Designing a minibinder for a Sphingopyxis cytidine deaminase

Target, a cytidine deaminase from an unclassified Sphingopyxis: MTEARDELIVAARDAASRAYAPYSGFHVGAALLLKNGDVVTGANVENASYGLTLCAETAAVAKIANEGWIGELAEVAIIGGRPDGDALLGSDPVNPCGRCRQILNEAAERSQTDILVHCASGDGMTVKTYKLSELLPAAFGPKDLGLIGD

Starting binder, a 92-residue minibinder: SRMIKLYIRAGRLIKKALEKMKRKGKIDKALVRQYGLVIVRIILRMNGIDSEEEVDRRFEEIANKFKTLKELLNYLIELVKEVIKVLEELNN

In silico complex, binder last:
Amino acid sequence: MTEARDELIVAARDAASRAYAPYSGFHVGAALLLKNGDVVTGANVENASYGLTLCAETAAVAKIANEGWIGELAEVAIIGGRPDGDALLGSDPVNPCGRCRQILNEAAERSQTDILVHCASGDGMTVKTYKLSELLPAAFGPKDLGLIGD
Amino acid sequence: SRMIKLYIRAGRLIKKALEKMKRKGKIDKALVRQYGLVIVRIILRMNGIDSEEEVDRRFEEIANKFKTLKELLNYLIELVKEVIKVLEELNN
Repeated sequence: MTEARDELIVAARDAASRAYAPYSGFHVGAALLLKNGDVVTGANVENASYGLTLCAETAAVAKIANEGWIGELAEVAIIGGRPDGDALLGSDPVNPCGRCRQILNEAAERSQTDILVHCASGDGMTVKTYKLSELLPAAFGPKDLGLIGD
Repeated sequence: SRMIKLYIRAGRLIKKALEKMKRKGKIDKALVRQYGLVIVRIILRMNGIDSEEEVDRRFEEIANKFKTLKELLNYLIELVKEVIKVLEELNN
């Protein structure tokens, strides 16, 4: 799915510029591609109580959920790094944390899609692409609670 | 189509980022290359060409025409403006 990957990373990078990360200095942006071609983005929101930090992916999923689009998710890109002017530093791809894998799974099951997740390094030189099922195998979700069933 | 919406969004964001570099006079060569490759990829896909080898080759041809990074930046800003215009007409 190269048609969307790099363009979605462009959106995620722009979103990272709006991160609130005064404690770590690490900016993360996420871009959600919806089935109709729209893109919804989020960036991390840190908190003095670190357990309350909102990941970029969660911020983006919250937006689509509040718009009634939780079932419209097609594809995700994530980028992260330490900012240096207009750039993000870092050669290692940024993967979603475990909490955000679960948040993404909620939307993916509602969308009936094993979505692709593109994880980009801040410098943009390395992108690793996963199916969500590879990142969160044997996941617990809406299907297990009978919300979306056969 | 959904891909046209994505391409318009990406083009507008690239244009914004390149214009900011120009205004500030601090031009990140690697980021200019990454944005340039995305612009070329969109153009080639609009013309039915889906080959990363062709994207790389075409971008290198463009980049080699200019002696300075600033000249390349100025060209890419105008190129992405044209790409956005065409995409917006197709989306309507």

The site centers on the target's N-terminal helix, where A4, L8, V10 and A11 lie among the charged D6, E7, R13 and D14. Around it are strand residues such as L33 and V39, and loops carrying N36, D86 and G124. The binder meets this surface with its first two helices. All structures and outcomes here come from computed predictions of the interface, not from measurements. Each step edits the parent sequence, meaning the best binder so far, and is compared with it.

Step 1. Binder K20, in helix 1, lies against target D86 and forms a salt bridge with it. What is your best estimate: does K20->N strengthen, weaken or preserve binding?

Result: Preserves it, by this computed estimate. The shorter, neutral asparagine only grazes D86, and a few contacts elsewhere fade. The salt bridge seems dispensable here, perhaps because water competes for exposed charges. The parent sequence keeps K20.

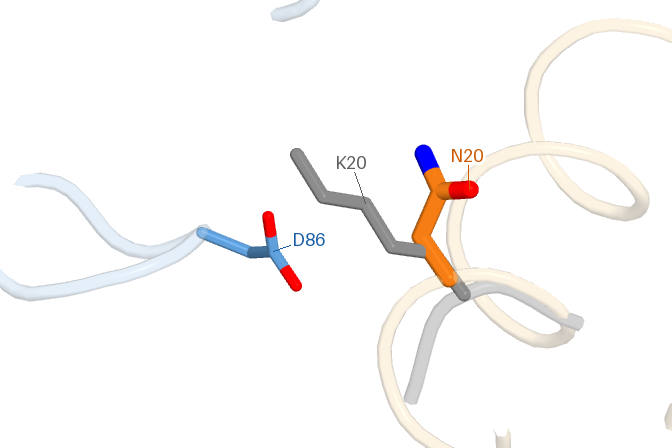
K20->N beside target D86, with the old side chain gray, the new one orange and target residues blue. Throughout, dashed lines are the polar contacts of just the one model drawn; the discussion ignores those that don't recur across predictions.

Step 2. In binder helix 1, L6 rests on target A4, E7 and L8, and L13 on target V10, A11 and D14. Binder D28, in a loop, just brushes target A87. Would ordering L6->K, L13->K and D28->V together give you a better binder?

Result: No, a far worse binder is predicted, with no reliable placement on the target. Putting charges into largely nonpolar contacts is a likely cause, though this step cannot apportion blame. All three edits are dropped.

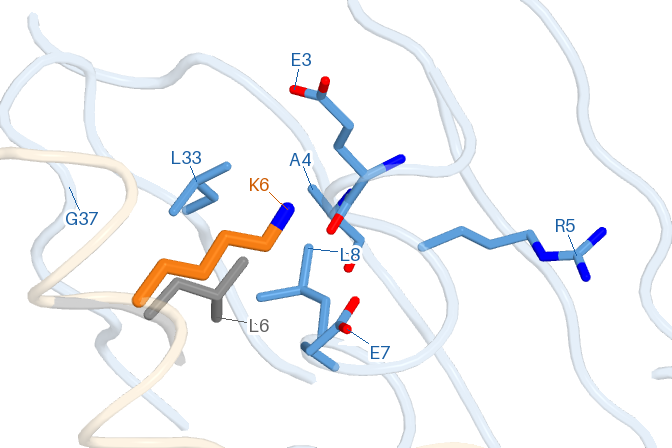
L6->K, overlaid on the parent's pose, near target A4, E7, L8 and L33.

Step 3. Binder L13 sits against V10, A11 and D14 on the target helix. Is binding impaired by L13->F alone?

Result: Yes, severely impaired in the prediction, which finds no dependable bound arrangement. Phenylalanine is still hydrophobic, so its larger, rigid ring probably fits poorly where leucine lies close to the helix. L13 stays.

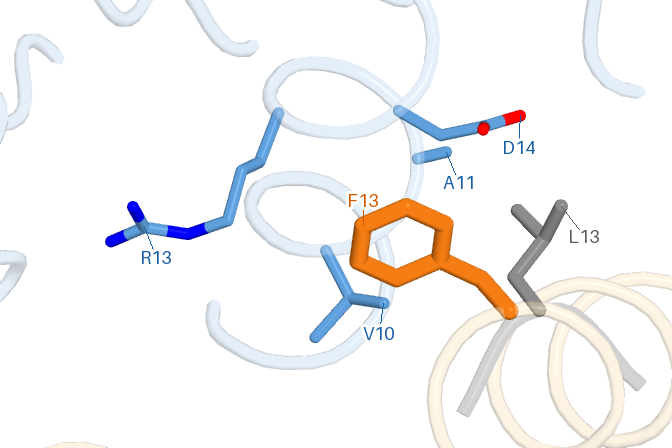
L13->F with target V10, A11, R13 and D14.

Step 4. Binder L73, in helix 4, has no lasting contact with the target. Does the binder bind better with L73->I?

Result: Yes, better, as modelled. I73 is also away from the target, and binder R9 stops packing against target V39, so the contacts do not explain the gain. A change in the binder's internal packing is one possibility. I73 joins the parent sequence.

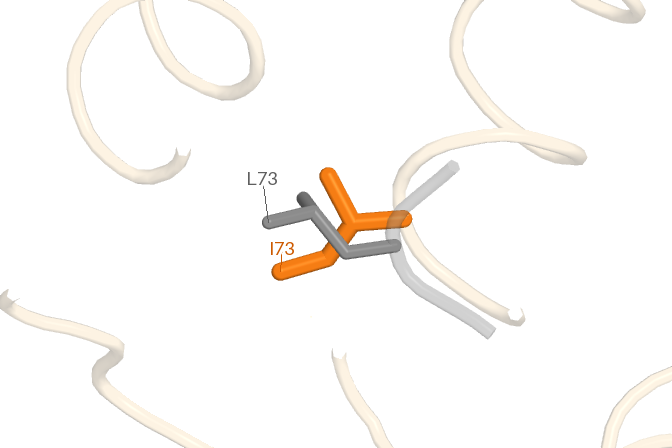
L73->I, with no target residue near enough to draw.

Step 5. Binder V38, in helix 2, leans on target E7. Would you estimate that V38->N strengthens, weakens or preserves binding?

Result: Weakens it greatly, by this prediction, and the binder's position becomes uncertain. Valine can cover the nonpolar stem of a glutamate, whereas a polar amide may be costly to bury in the same space. V38 stays.

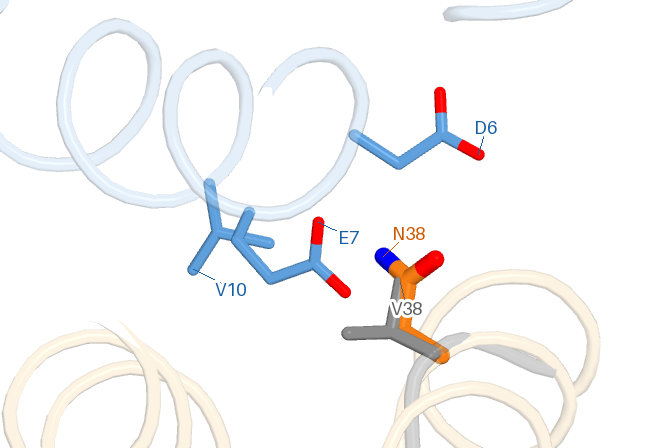
V38->N, overlaid on the parent's pose, near target D6, E7 and V10.

Step 6. Binder L6 now touches target A4, E7, L8 and L33. Would ordering L6->K by itself give you a better binder?

Result: No, a much worse one is expected, with no convincing docked structure. This edit alone is enough to cause a loss like that in step 2. Despite the nearby E7, the hollow is mostly hydrophobic and probably cannot pay for stripping water from a charge. L6 stays.

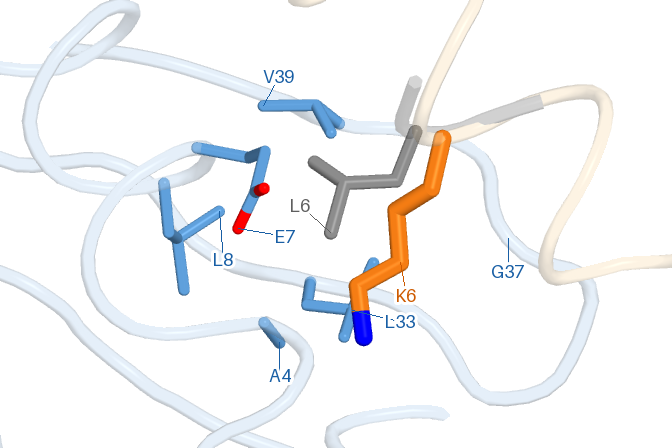
L6->K, overlaid on the parent's pose, among target A4, E7, L8, L33 and V39.

Step 7. Binder M3, near the start of helix 1, covers target E3 and A4. Is binding impaired by M3->R?

Result: Yes, impaired, according to the model. Arginine still lies against E3 but forms no salt bridge with it and loses A4. Elsewhere, binder R9 regains target V39 and binder K26 pairs with target D84, without making up the difference. Methionine's nonpolar cover over A4 appears useful, and M3 stays.

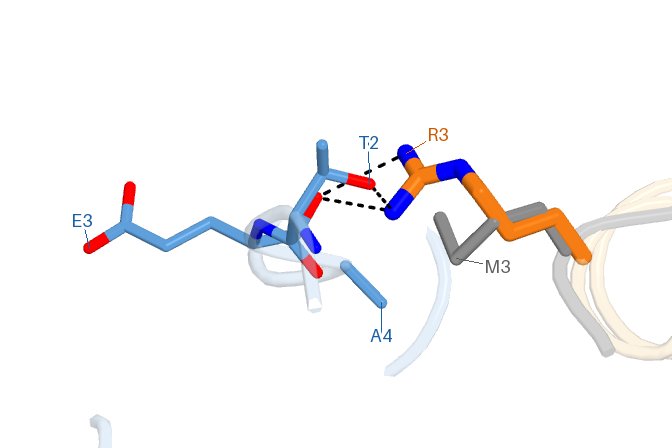
M3->R with target T2, E3 and A4.

Step 8. Binder Q34, in helix 2, hydrogen-bonds to the backbone of target D123 and touches G124. Does the binder bind better with Q34->Y?

Result: No, about the same is predicted. Tyrosine gives up the hydrogen bond and spreads over target V10, R13, G124 and M125. Binder M21 and K24 pick up target D86, while the start of helix 1 loses some packing. These gains and losses may cancel. The parent sequence keeps Q34.

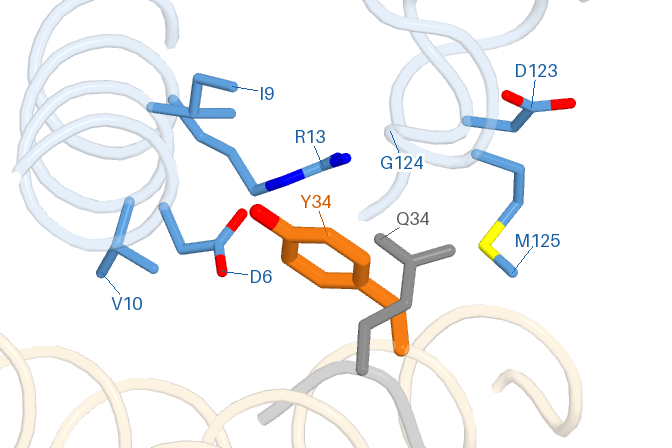
Q34->Y with target V10, R13, D123, G124 and M125.

Step 9. Binder Y7, in helix 1, lies against target E7. By your estimate, does Y7->L strengthen, weaken or preserve binding?

Result: Weakens it sharply, by the computed estimate. Leucine still touches E7, and binder R9 regains target V39, so the contacts hardly account for so large a drop. Tyrosine's broad ring or its hydroxyl may supply something leucine cannot. Y7 stays.

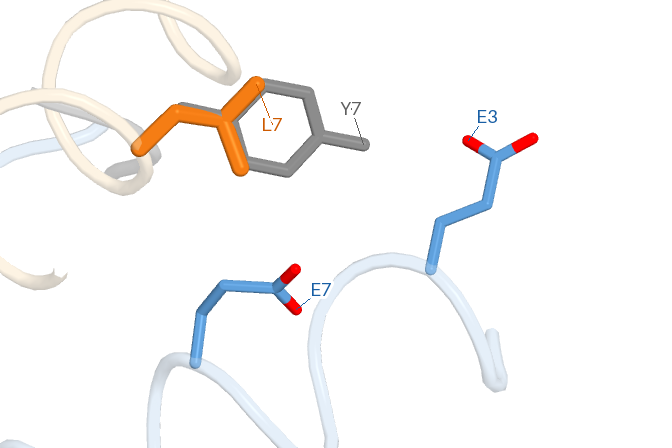
Y7->L with target E3 and E7.

Step 10. Binder L6 occupies the space between target A4, E7, L8 and L33. Would ordering L6->E give you a better binder?

Result: No, a far worse binder by prediction, with no trustworthy pose. Repulsion from E7 may contribute, but lysine fares badly too, so the simpler inference is that this spot rejects charge of either sign. L6 stays.

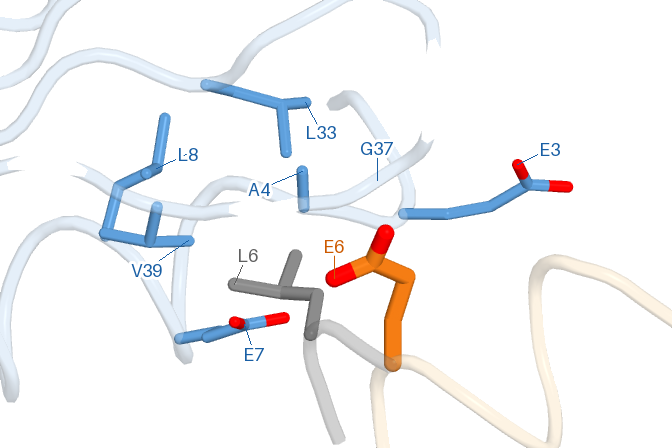
L6->E, overlaid on the parent's pose, among target A4, E7, L8, L33 and V39.

Step 11. Binder R9, in helix 1, donates a hydrogen bond to the backbone of target V39. Is binding impaired by R9->Y?

Result: Not at all; it is predicted to be enhanced. The hydrogen bond goes, and the ring settles against target A11 and V39. Covering this nonpolar patch between helix and strand seems to be worth more than the polar link. Y9 joins the parent sequence.

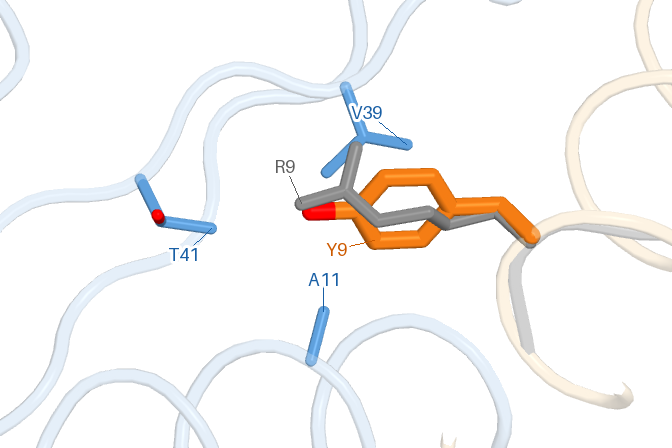
R9->Y with target A11, V39 and T41.

Step 12. Binder R41, in helix 2, forms a salt bridge with target D6. Does the binder bind better with R41->L?

Result: No, worse, in the model. Leucine touches D6 but cannot balance its charge. Binder V38 also shifts from target E7 to V10, and binder E52 pairs with target R5. The lost bridge to D6 is the likeliest cause, and R41 stays.

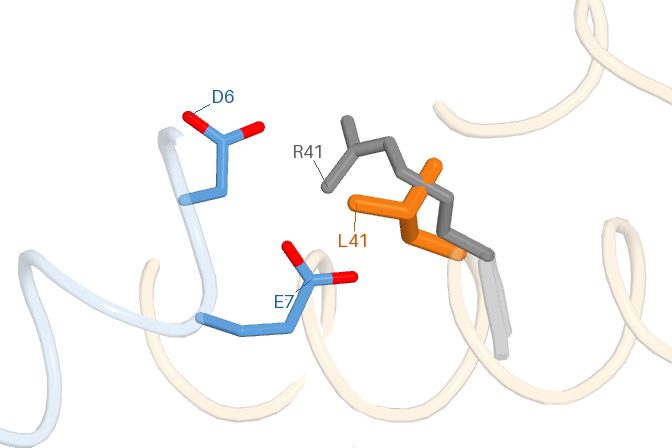
R41->L with target D6 and E7.

Step 13. Binder A17, in helix 1, makes no regular contact with the target. What is your estimate for A17->S: is binding strengthened, weakened or preserved?

Result: Preserved, by this prediction. Serine finds no steady partner either, which fits a small change with little effect. Binder A10 and I42 gain contact with target V10 and E7, respectively, without clear benefit. The parent sequence keeps A17.

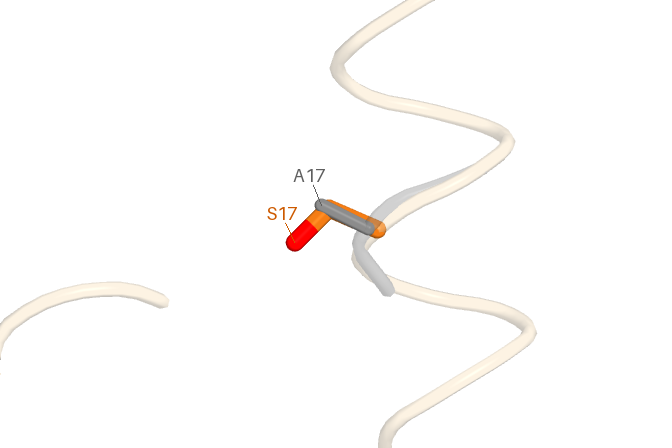
A17->S, with no target residue near enough to draw.

Step 14. Binder Y35, in helix 2, rests on target V10, while binder K65 in helix 3 and I73 in helix 4 have no stable target contacts. Would ordering Y35->D, K65->S and I73->L together give you a better binder?

Result: No, a worse binder is expected. D35 forms a salt bridge with target R13 but leaves V10. Binder Q34 loses its packing on target G124, and binder L31 reaches target D86. Uncovering V10 could matter, but so could undoing step 4 or changing K65, and the effects cannot be separated. None is kept.

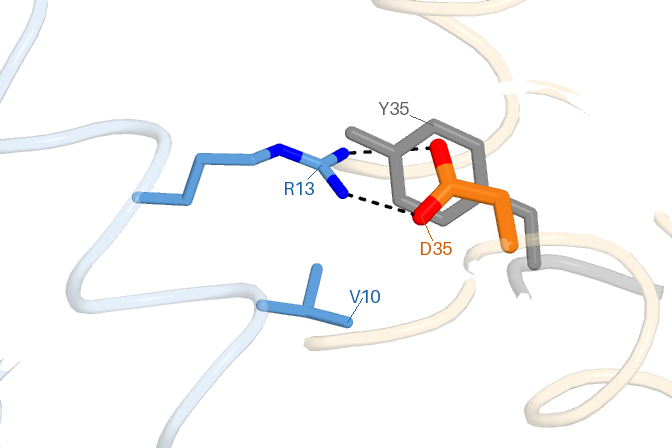
Y35->D with target V10 and R13.

Step 15. Binder K20 touches target D86 and is salt-bridged to it, while binder A17 in helix 1 and N91 in helix 4 have no steady target partner. Is binding impaired by A17->S, K20->R and N91->Y together?

Result: Not at all; the model has it enhanced. S17 now hydrogen-bonds to D86, R20 maintains the packing and salt bridge, and Y91 remains off the interface. Binder M21 and L31 also close in on D86, L31 reaches target A87, and binder K16 no longer sits near the like charge of target R18. A snugger fit around the D86 loop is a plausible reason. Since A17->S alone makes little difference and the others are untested singly, the credit belongs to the set. All three join the parent sequence.

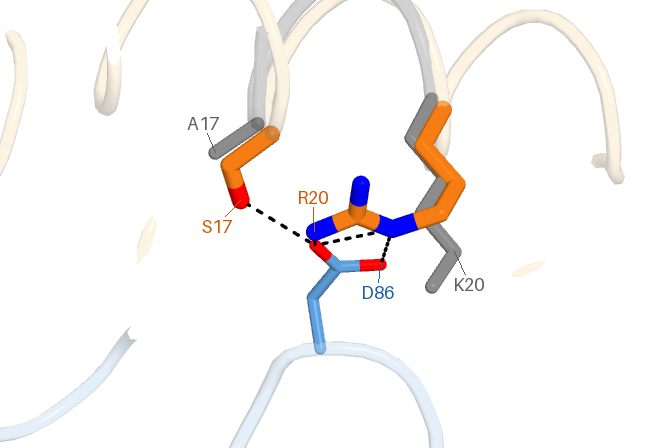
K20->R and A17->S with target D86.

Step 16. Binder R2, at the start of helix 1, touches target N36 and G37. Does the binder bind better with R2->A?

Result: No, about the same, as computed. Alanine retains N36 and loses G37, suggesting that the long side chain adds little at this edge. The parent sequence keeps R2.

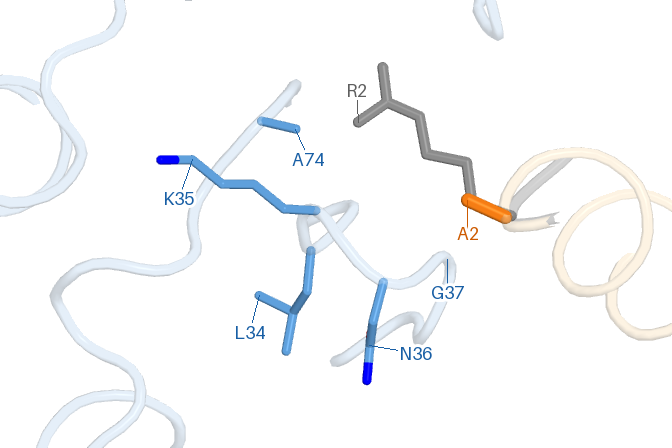
R2->A with target K35, N36 and G37.

The best design overall is the one from step 15, carrying R9->Y, A17->S, K20->R, L73->I and N91->Y. It is predicted to bind far better than the starting binder, and its interface is modelled with confidence.

Final binder: SRMIKLYIYAGRLIKKSLERMKRKGKIDKALVRQYGLVIVRIILRMNGIDSEEEVDRRFEEIANKFKTLKELINYLIELVKEVIKVLEELYN

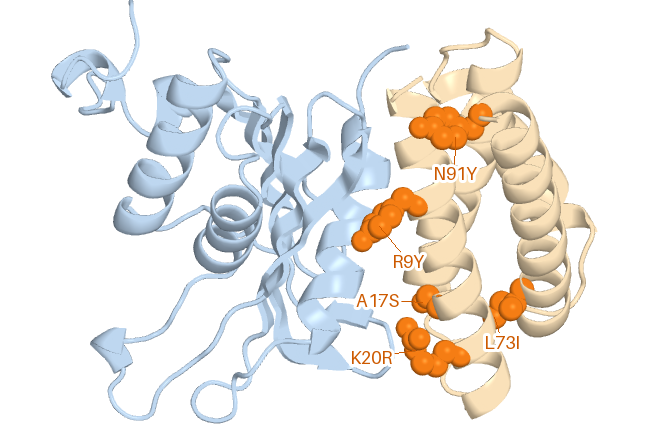
The final complex, with the target pale blue, the binder pale orange and side chains that differ from the start as orange spheres.

The predictions favor close, uncharged packing along the target's N-terminal helix. On the binder, that means leucine at 6 by target A4, E7 and L33, leucine at 13 over V10, A11 and D14, and methionine at 3 over A4. They also favor tyrosine at 7 and valine at 38 against target E7, and tyrosine at 9 across A11 and V39.

Around this core, they favor a positive side chain at binder 41 for target D6. Serine at 17 and arginine at 20 suit target D86, with support only as a set that includes Y91. Isoleucine is preferred at 73 for reasons the contacts leave open, while positions 2, 20 and 34 tolerate the single edits tried.

The changes to avoid, by these predictions, are either charge at binder 6, arginine at 3, a bulky ring at 13, a polar amide at 38, and leucine in place of Y7 or R41.